The binder covers a stretch of β-sheet with exposed aromatic side chains, bordered by arginines and a lysine. This surface belongs to the KH-like domain of the GTPase Der from Parasynechococcus marenigrum. The binder, a helical minibinder of 92 residues, meets it mainly with helices 1, 2 and 4.

Target sequence: RRVSTSVVNEVLKEALSWRSPPTTRGGRQGRLYYGTQVASRPPSFTLFVNDPKLFGDTYRRYVERQIREGLGFDGTPVKLYWRGKQ

Starting binder sequence: SEEVEALRDAYVALMLAALFDEIKARPELNARLDDPNGATQEVFDQLMALREGAAARYRGVLKREGVPEDNSPERLAQYRRVALNIIKQMQQ

Every structure and binding change here is a computer prediction, not an observation. Each trial makes one or more substitutions in the incumbent, the best binder so far, and they are carried forward only if the variant scores above it.

What does N71E, in a binder loop, do to the starting design?

Prediction: It is helpful, and the variant becomes the incumbent. Neither asparagine nor glutamate keeps a contact with the target here. Elsewhere, the binder's F20 gains packing against target Y33. Extra negative charge may suit this basic surface, but the contacts offer no direct explanation.

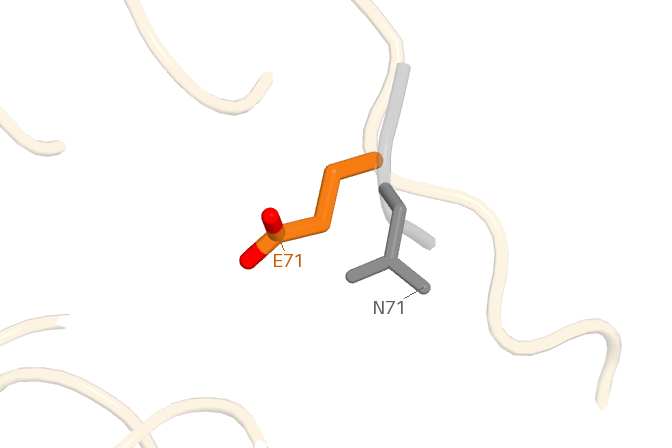
N71E is shown with the old side chain gray and the new one orange; target residues, blue in these close-ups, are too distant to appear. These views use one predicted model apiece and draw its polar contacts as dashes; the text goes by what most predictions agree on, which may be fewer bonds.

What happens with A6T and K24S, both in helix 1?

Prediction: The pair scores far below the incumbent. Position 6 loses its packing on target R2. The short S24 hydrogen-bonds to the backbone of target Q86 but no longer lies against K85, and the binder's N30 loses hydrogen bonds to Q86 and the K85 backbone. New packing by binder A10 and A13 apparently cannot compensate.

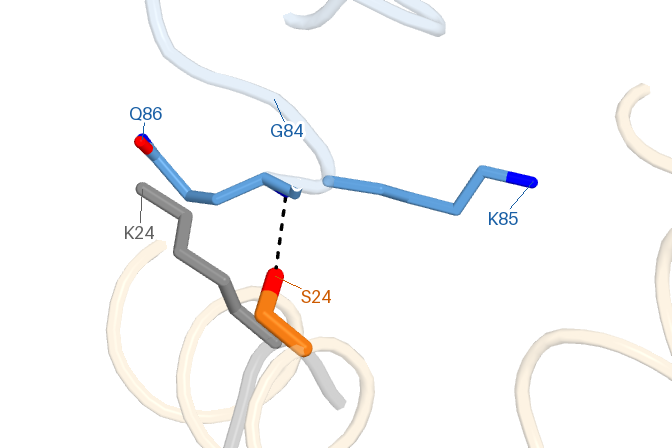
K24S is shown with target G84, K85 and Q86.

How do A10E and A17L fare in the same helix?

Prediction: Together they are harmless but bring no gain, so the incumbent stays. Position 10 has no lasting contact either way. The larger L17 keeps alanine's packing on target R83 and also reaches F48, a reminder that added contact need not improve a design.

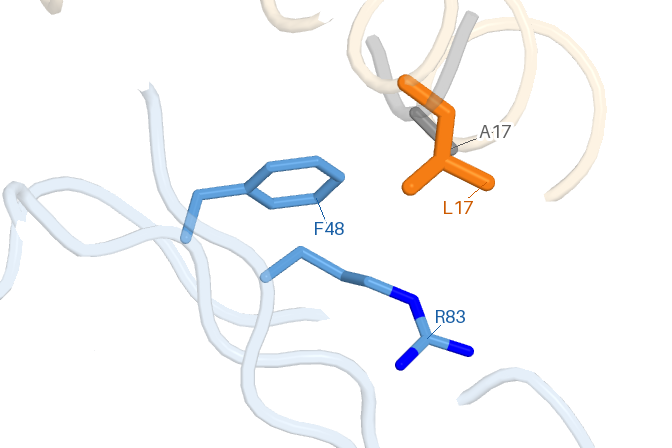
A17L appears beside target F48 and R83.

What if F20Q in helix 1 accompanies Q92E at the binder's C-terminus?

Prediction: The variant is predicted to bind far worse. It cannot be placed reliably on the target, so its contacts are unknown. In the incumbent, F20 nestles among target Y33, F48, R83, G84 and K85, while Q92 only grazes R31. Trading that ring for a polar amide seems the likelier cause, though the substitutions are not tested apart.

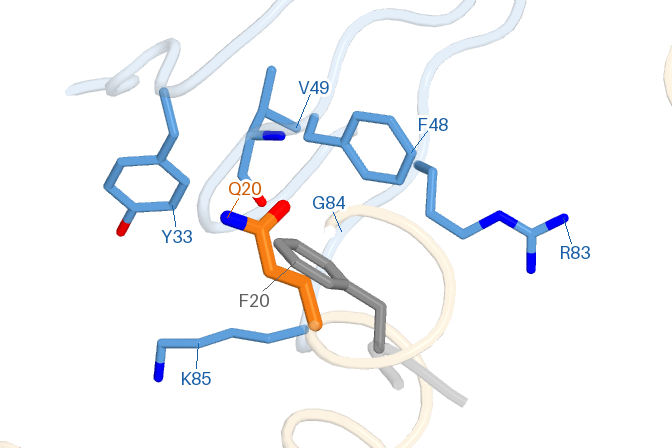
F20Q is overlaid on the incumbent's pose, near target Y33, F48 and K85.

Do V4L and A10K, early in helix 1, make a difference?

Prediction: The variant comes out ahead, and both substitutions join N71E in the incumbent. Neither position holds a target contact before or after, although the backbone of binder M90 gains a hydrogen bond to target R31. Leucine generally suits a helix better than valine, so an indirect effect is plausible, but neither substitution can take the credit alone.

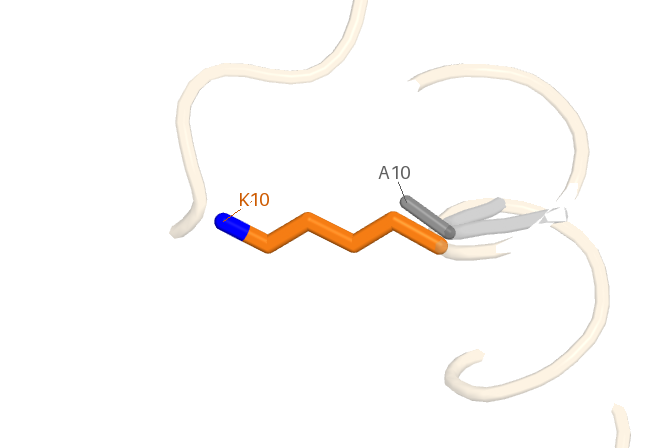
A10K is shown with no target residue near enough to draw.

What comes of F20Y and I23M in helix 1?

Prediction: The modelled interaction gets much weaker. Y20 still packs against target F48, G84 and K85 but exchanges Y33 for R83, while M23 stays against K85 as isoleucine does. Binder V82 and I86 lose their packing on target Y34 and Y33, respectively. Perhaps the added hydroxyl fits poorly and disturbs helix 4, though methionine may contribute.

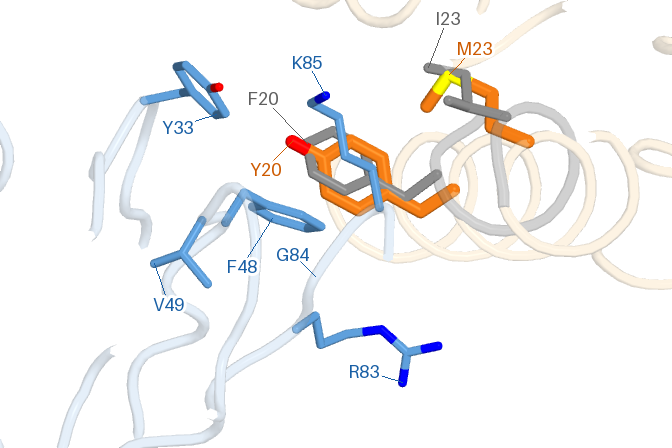
F20Y and I23M are shown with target residues including Y33, F48, R83 and K85.

How does the design respond to I23Q in helix 1 and Q92V at the chain's end?

Prediction: It falls far behind, with no dependable binding arrangement. In the incumbent, I23 rests against target K85, probably using the lysine's hydrocarbon stem, for which glutamine would be a poorer partner. Q92 bonds to target R31 through its own backbone, which valine could in principle also do.

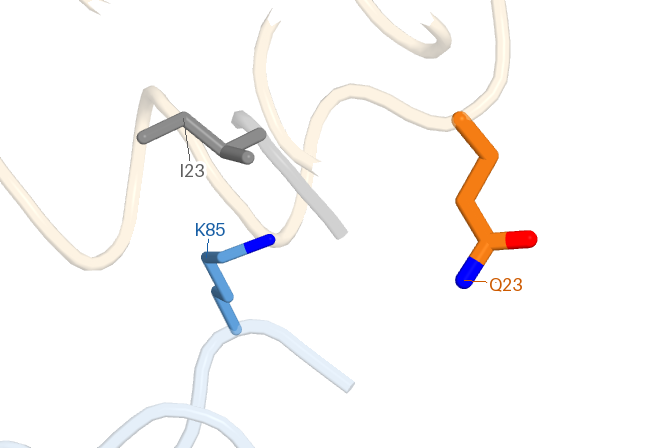
I23Q is superimposed on the incumbent's pose beside target K85.

What is the effect of two acidic substitutions in helix 4, Q89E and M90D?

Prediction: They are very harmful. E89 still lies against target Y33 but loses glutamine's hydrogen bonds to R31 and the Y33 backbone. D90 gains a salt bridge to target K85 and a hydrogen bond to Y33, giving up methionine's packing on K85 and its backbone bond to R31. Charge pairing apparently cannot repay these losses; glutamate, notably, lacks the amide hydrogens that glutamine can donate.

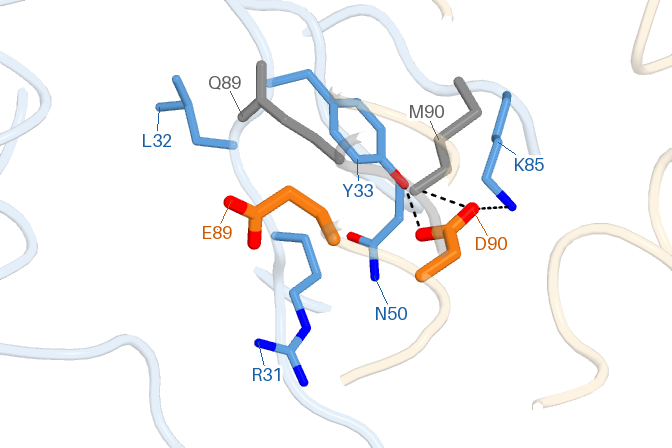
Q89E and M90D appear with target R31, L32, Y33, N50 and K85.

And two basic substitutions in helix 1, A17K and F20R?

Prediction: This variant scores far below the incumbent, and its position on the target is uncertain. A17 only brushes target F48 and R83, whereas F20 packs against the aromatic patch. Positive charges here would plausibly disrupt that packing and be repelled by target R83 and K85.

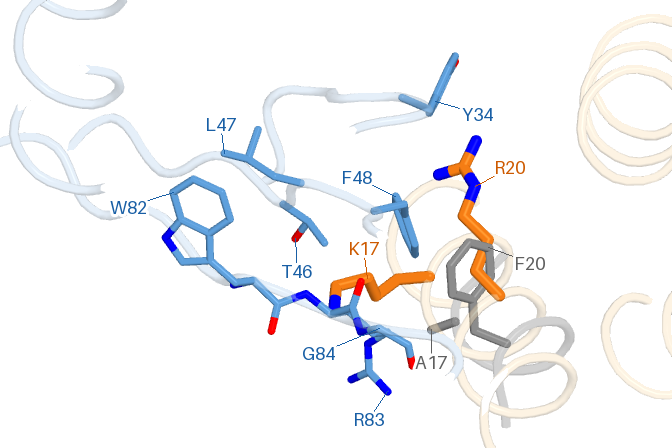
A17K and F20R are laid onto the incumbent's pose, near target Y34, F48 and R83.

What follows from F20M in helix 1 with D34W in helix 2?

Prediction: Binding is expected to be far worse, and no trustworthy complex emerges. Methionine is hydrophobic but lacks the flat ring that F20 presents to target Y33 and F48. Tryptophan cannot reproduce the salt bridge from D34 to target K85. Either loss could be responsible.

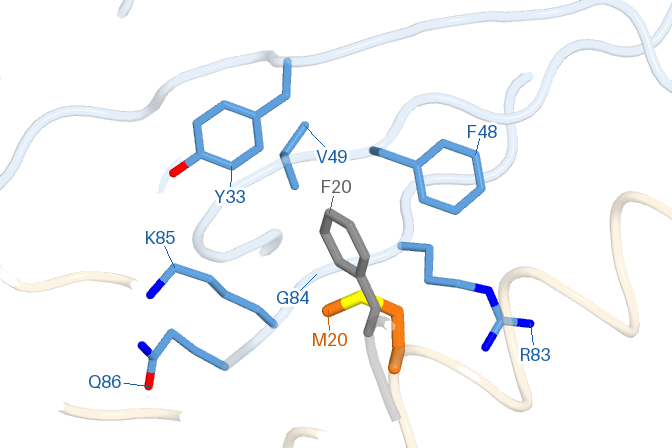
F20M is overlaid on the incumbent's pose, with target residues including Y33, F48 and K85.

Where do V12T in helix 1 and I86D in helix 4 leave the design?

Prediction: It comes out far behind, without a reliable placement. In the incumbent, both positions pack against target Y34, and I86 also meets Y33. Polar replacements probably cover these rings poorly, especially aspartate, whose charge is costly to remove from water.

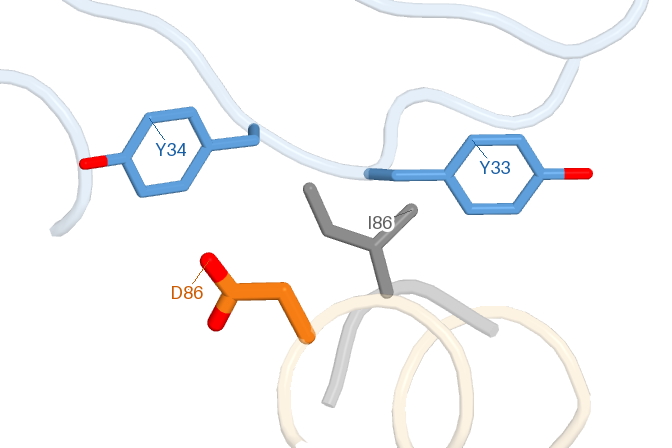
I86D is set on the incumbent's pose beside target Y33 and Y34.

What about the helix 1 neighbours V12A and A13Q?

Prediction: The modelled interaction weakens greatly, and the binding geometry is unresolved. Alanine removes the branches with which V12 meets target Y34. A13 lies just within reach of target T36, V38 and F48, so glutamine may be too large for that space.

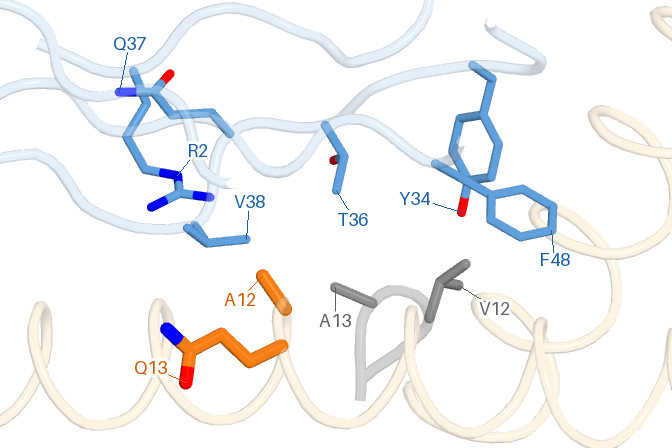
V12A and A13Q appear with target residues including Y34, T36, V38 and F48.

How do A6R and D9V, near the start of helix 1, compare with the incumbent?

Prediction: They score far below it. Both positions let go of the target, and the binder shifts. Gone are the packing of A6 on target R2, the salt bridge from D9 to R2 and the hydrogen bond from D9 to target T5. Removing an acid while adding a base near an arginine may turn attraction into repulsion.

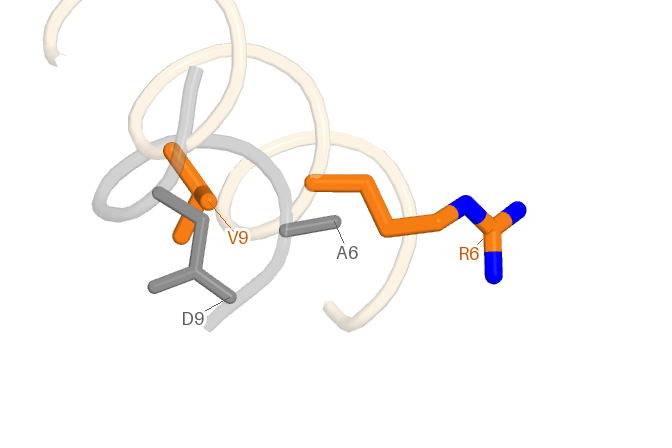
A6R and D9V are shown with the old binder laid onto the new pose and no target residue within drawing range.

What does K24N do by itself in helix 1?

Prediction: The variant is predicted to bind worse. N24 keeps packing against target K85 and Q86 and adds hydrogen bonds to the backbones of G84 and Q86. However, binder N30 loses its bonds to Q86 and the K85 backbone, as in the trial containing K24S, and binder M90 loses its bond to target R31. A short polar residue here may compete with N30 for this loop.

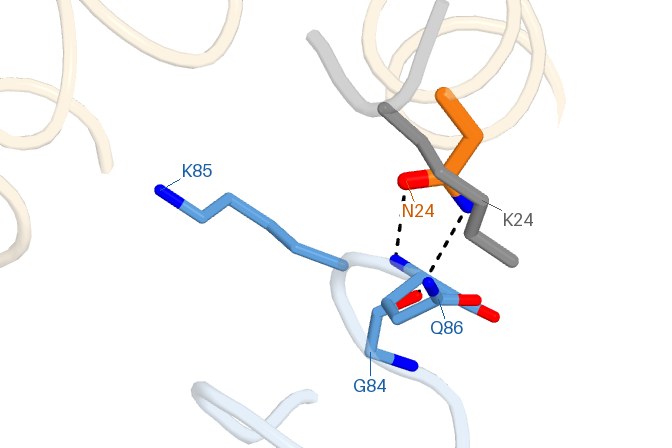
K24N is shown next to target G84, K85 and Q86.

What if the substitution is K24L, together with Q91Y in helix 4?

Prediction: The combination is very harmful and leaves the binder's placement in doubt. Q91 has no regular target partner, while K24 lies along target K85 and Q86. Leucine may lack the reach or the charged tip suited to this polar edge, but an effect of the tyrosine cannot be excluded.

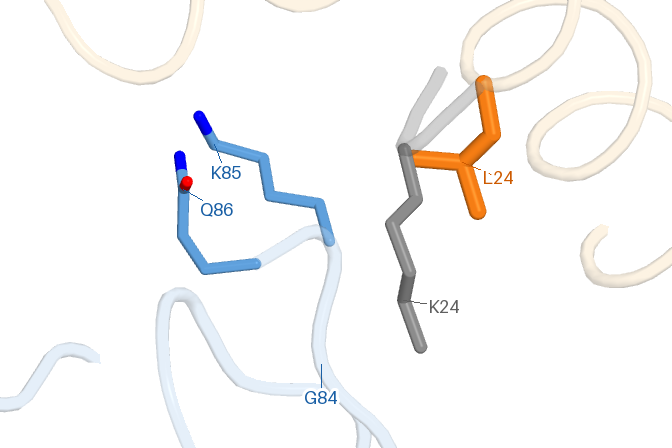
K24L is superimposed on the incumbent's pose with target G84, K85 and Q86.

How does L16W in helix 1 combine with Q89N in helix 4?

Prediction: The modelled interaction becomes much weaker. W16 keeps leucine's contacts with target Y34 and F48 and adds Y33, but binder I86 loses Y34, possibly through crowding. N89 still touches target Y33, yet the hydrogen bonds to R31 and the Y33 backbone disappear. Since glutamate also loses them, position 89 may need both an amide and glutamine's length.

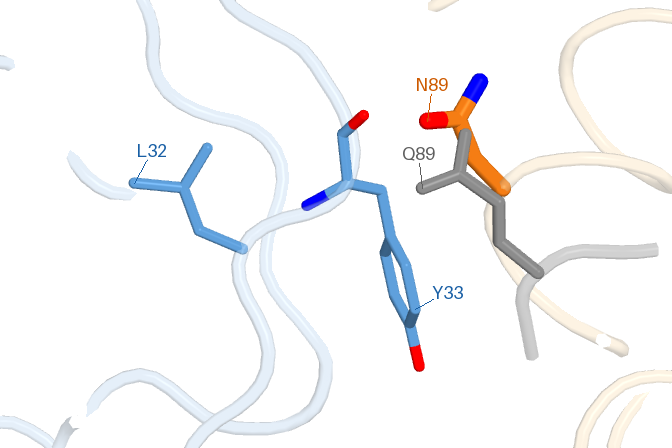
Q89N appears beside target L32 and Y33.

What results from E2D and K24F, at opposite ends of helix 1?

Prediction: The variant lands far behind and has no clear docking position. In the incumbent, E2 lies against target R2, which the shorter aspartate may struggle to reach. A rigid ring at position 24 may follow target K85 and Q86 less well than flexible lysine does.

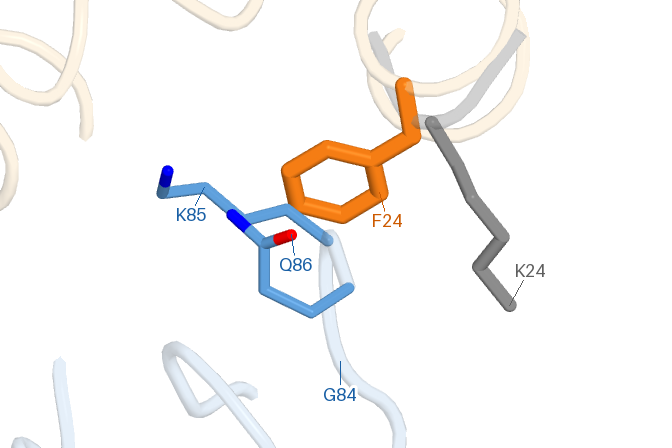
K24F is laid onto the incumbent's pose near target G84, K85 and Q86.

What do the adjacent helix 1 substitutions F20S and D21T bring?

Prediction: The pair scores far below the incumbent, and its contacts cannot be assigned with confidence. Serine is probably too small and polar to replace F20 against target Y33 and F48. Neutral threonine also cannot form the salt bridge that D21 makes with target R83.

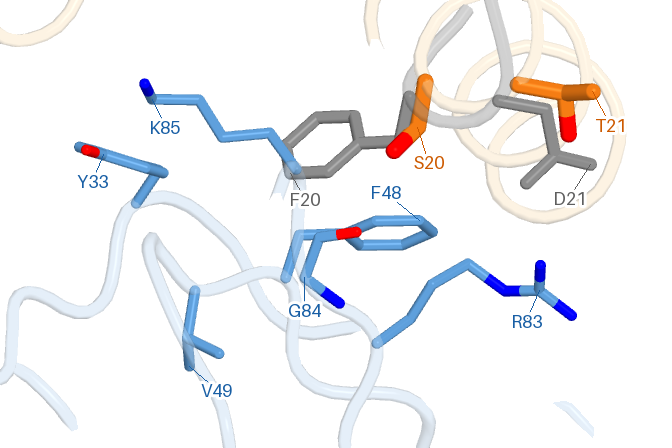
F20S and D21T are overlaid on the incumbent's pose, near target Y33, F48, R83 and K85.

The best design overall carries V4L, A10K and N71E, and it is predicted to bind far better than the start, with a confidently modelled interface.

Final binder sequence: SEELEALRDKYVALMLAALFDEIKARPELNARLDDPNGATQEVFDQLMALREGAAARYRGVLKREGVPEDESPERLAQYRRVALNIIKQMQQ

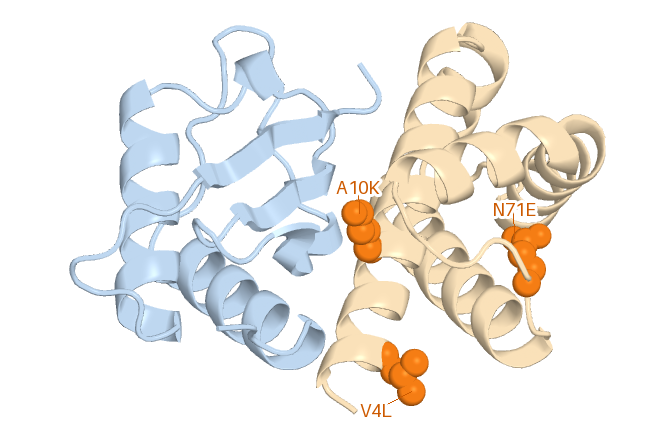
The final complex has the target in pale blue and the binder in pale orange, with V4L, A10K and N71E as orange spheres.

The predictions favor a hydrophobic face over target Y33, Y34 and F48. The binder supplies it with phenylalanine at position 20 and the nonpolar V12, L16, V82, I86 and M90. Every variant replacing F20 falls far behind, even with tyrosine, though each carries a second substitution. The gains come from positions without lasting target contacts, for reasons the contacts leave unclear.

Around that face, the predictions favor binder acids opposite target bases: D9 with R2, D21 with R83 and D34 with K85. They also favor the binder's nonpolar I23, long K24 and hydrogen-bonding N30 along target K85 and Q86, and the amide of binder Q89 at the target's Y33 backbone. As most substitutions come in pairs, these preferences are largely inferred. The predictions argue against polar or oversized residues in the hydrophobic face, against removing those acids, and against gaining a new contact at the cost of the packing and hydrogen bonds already in place.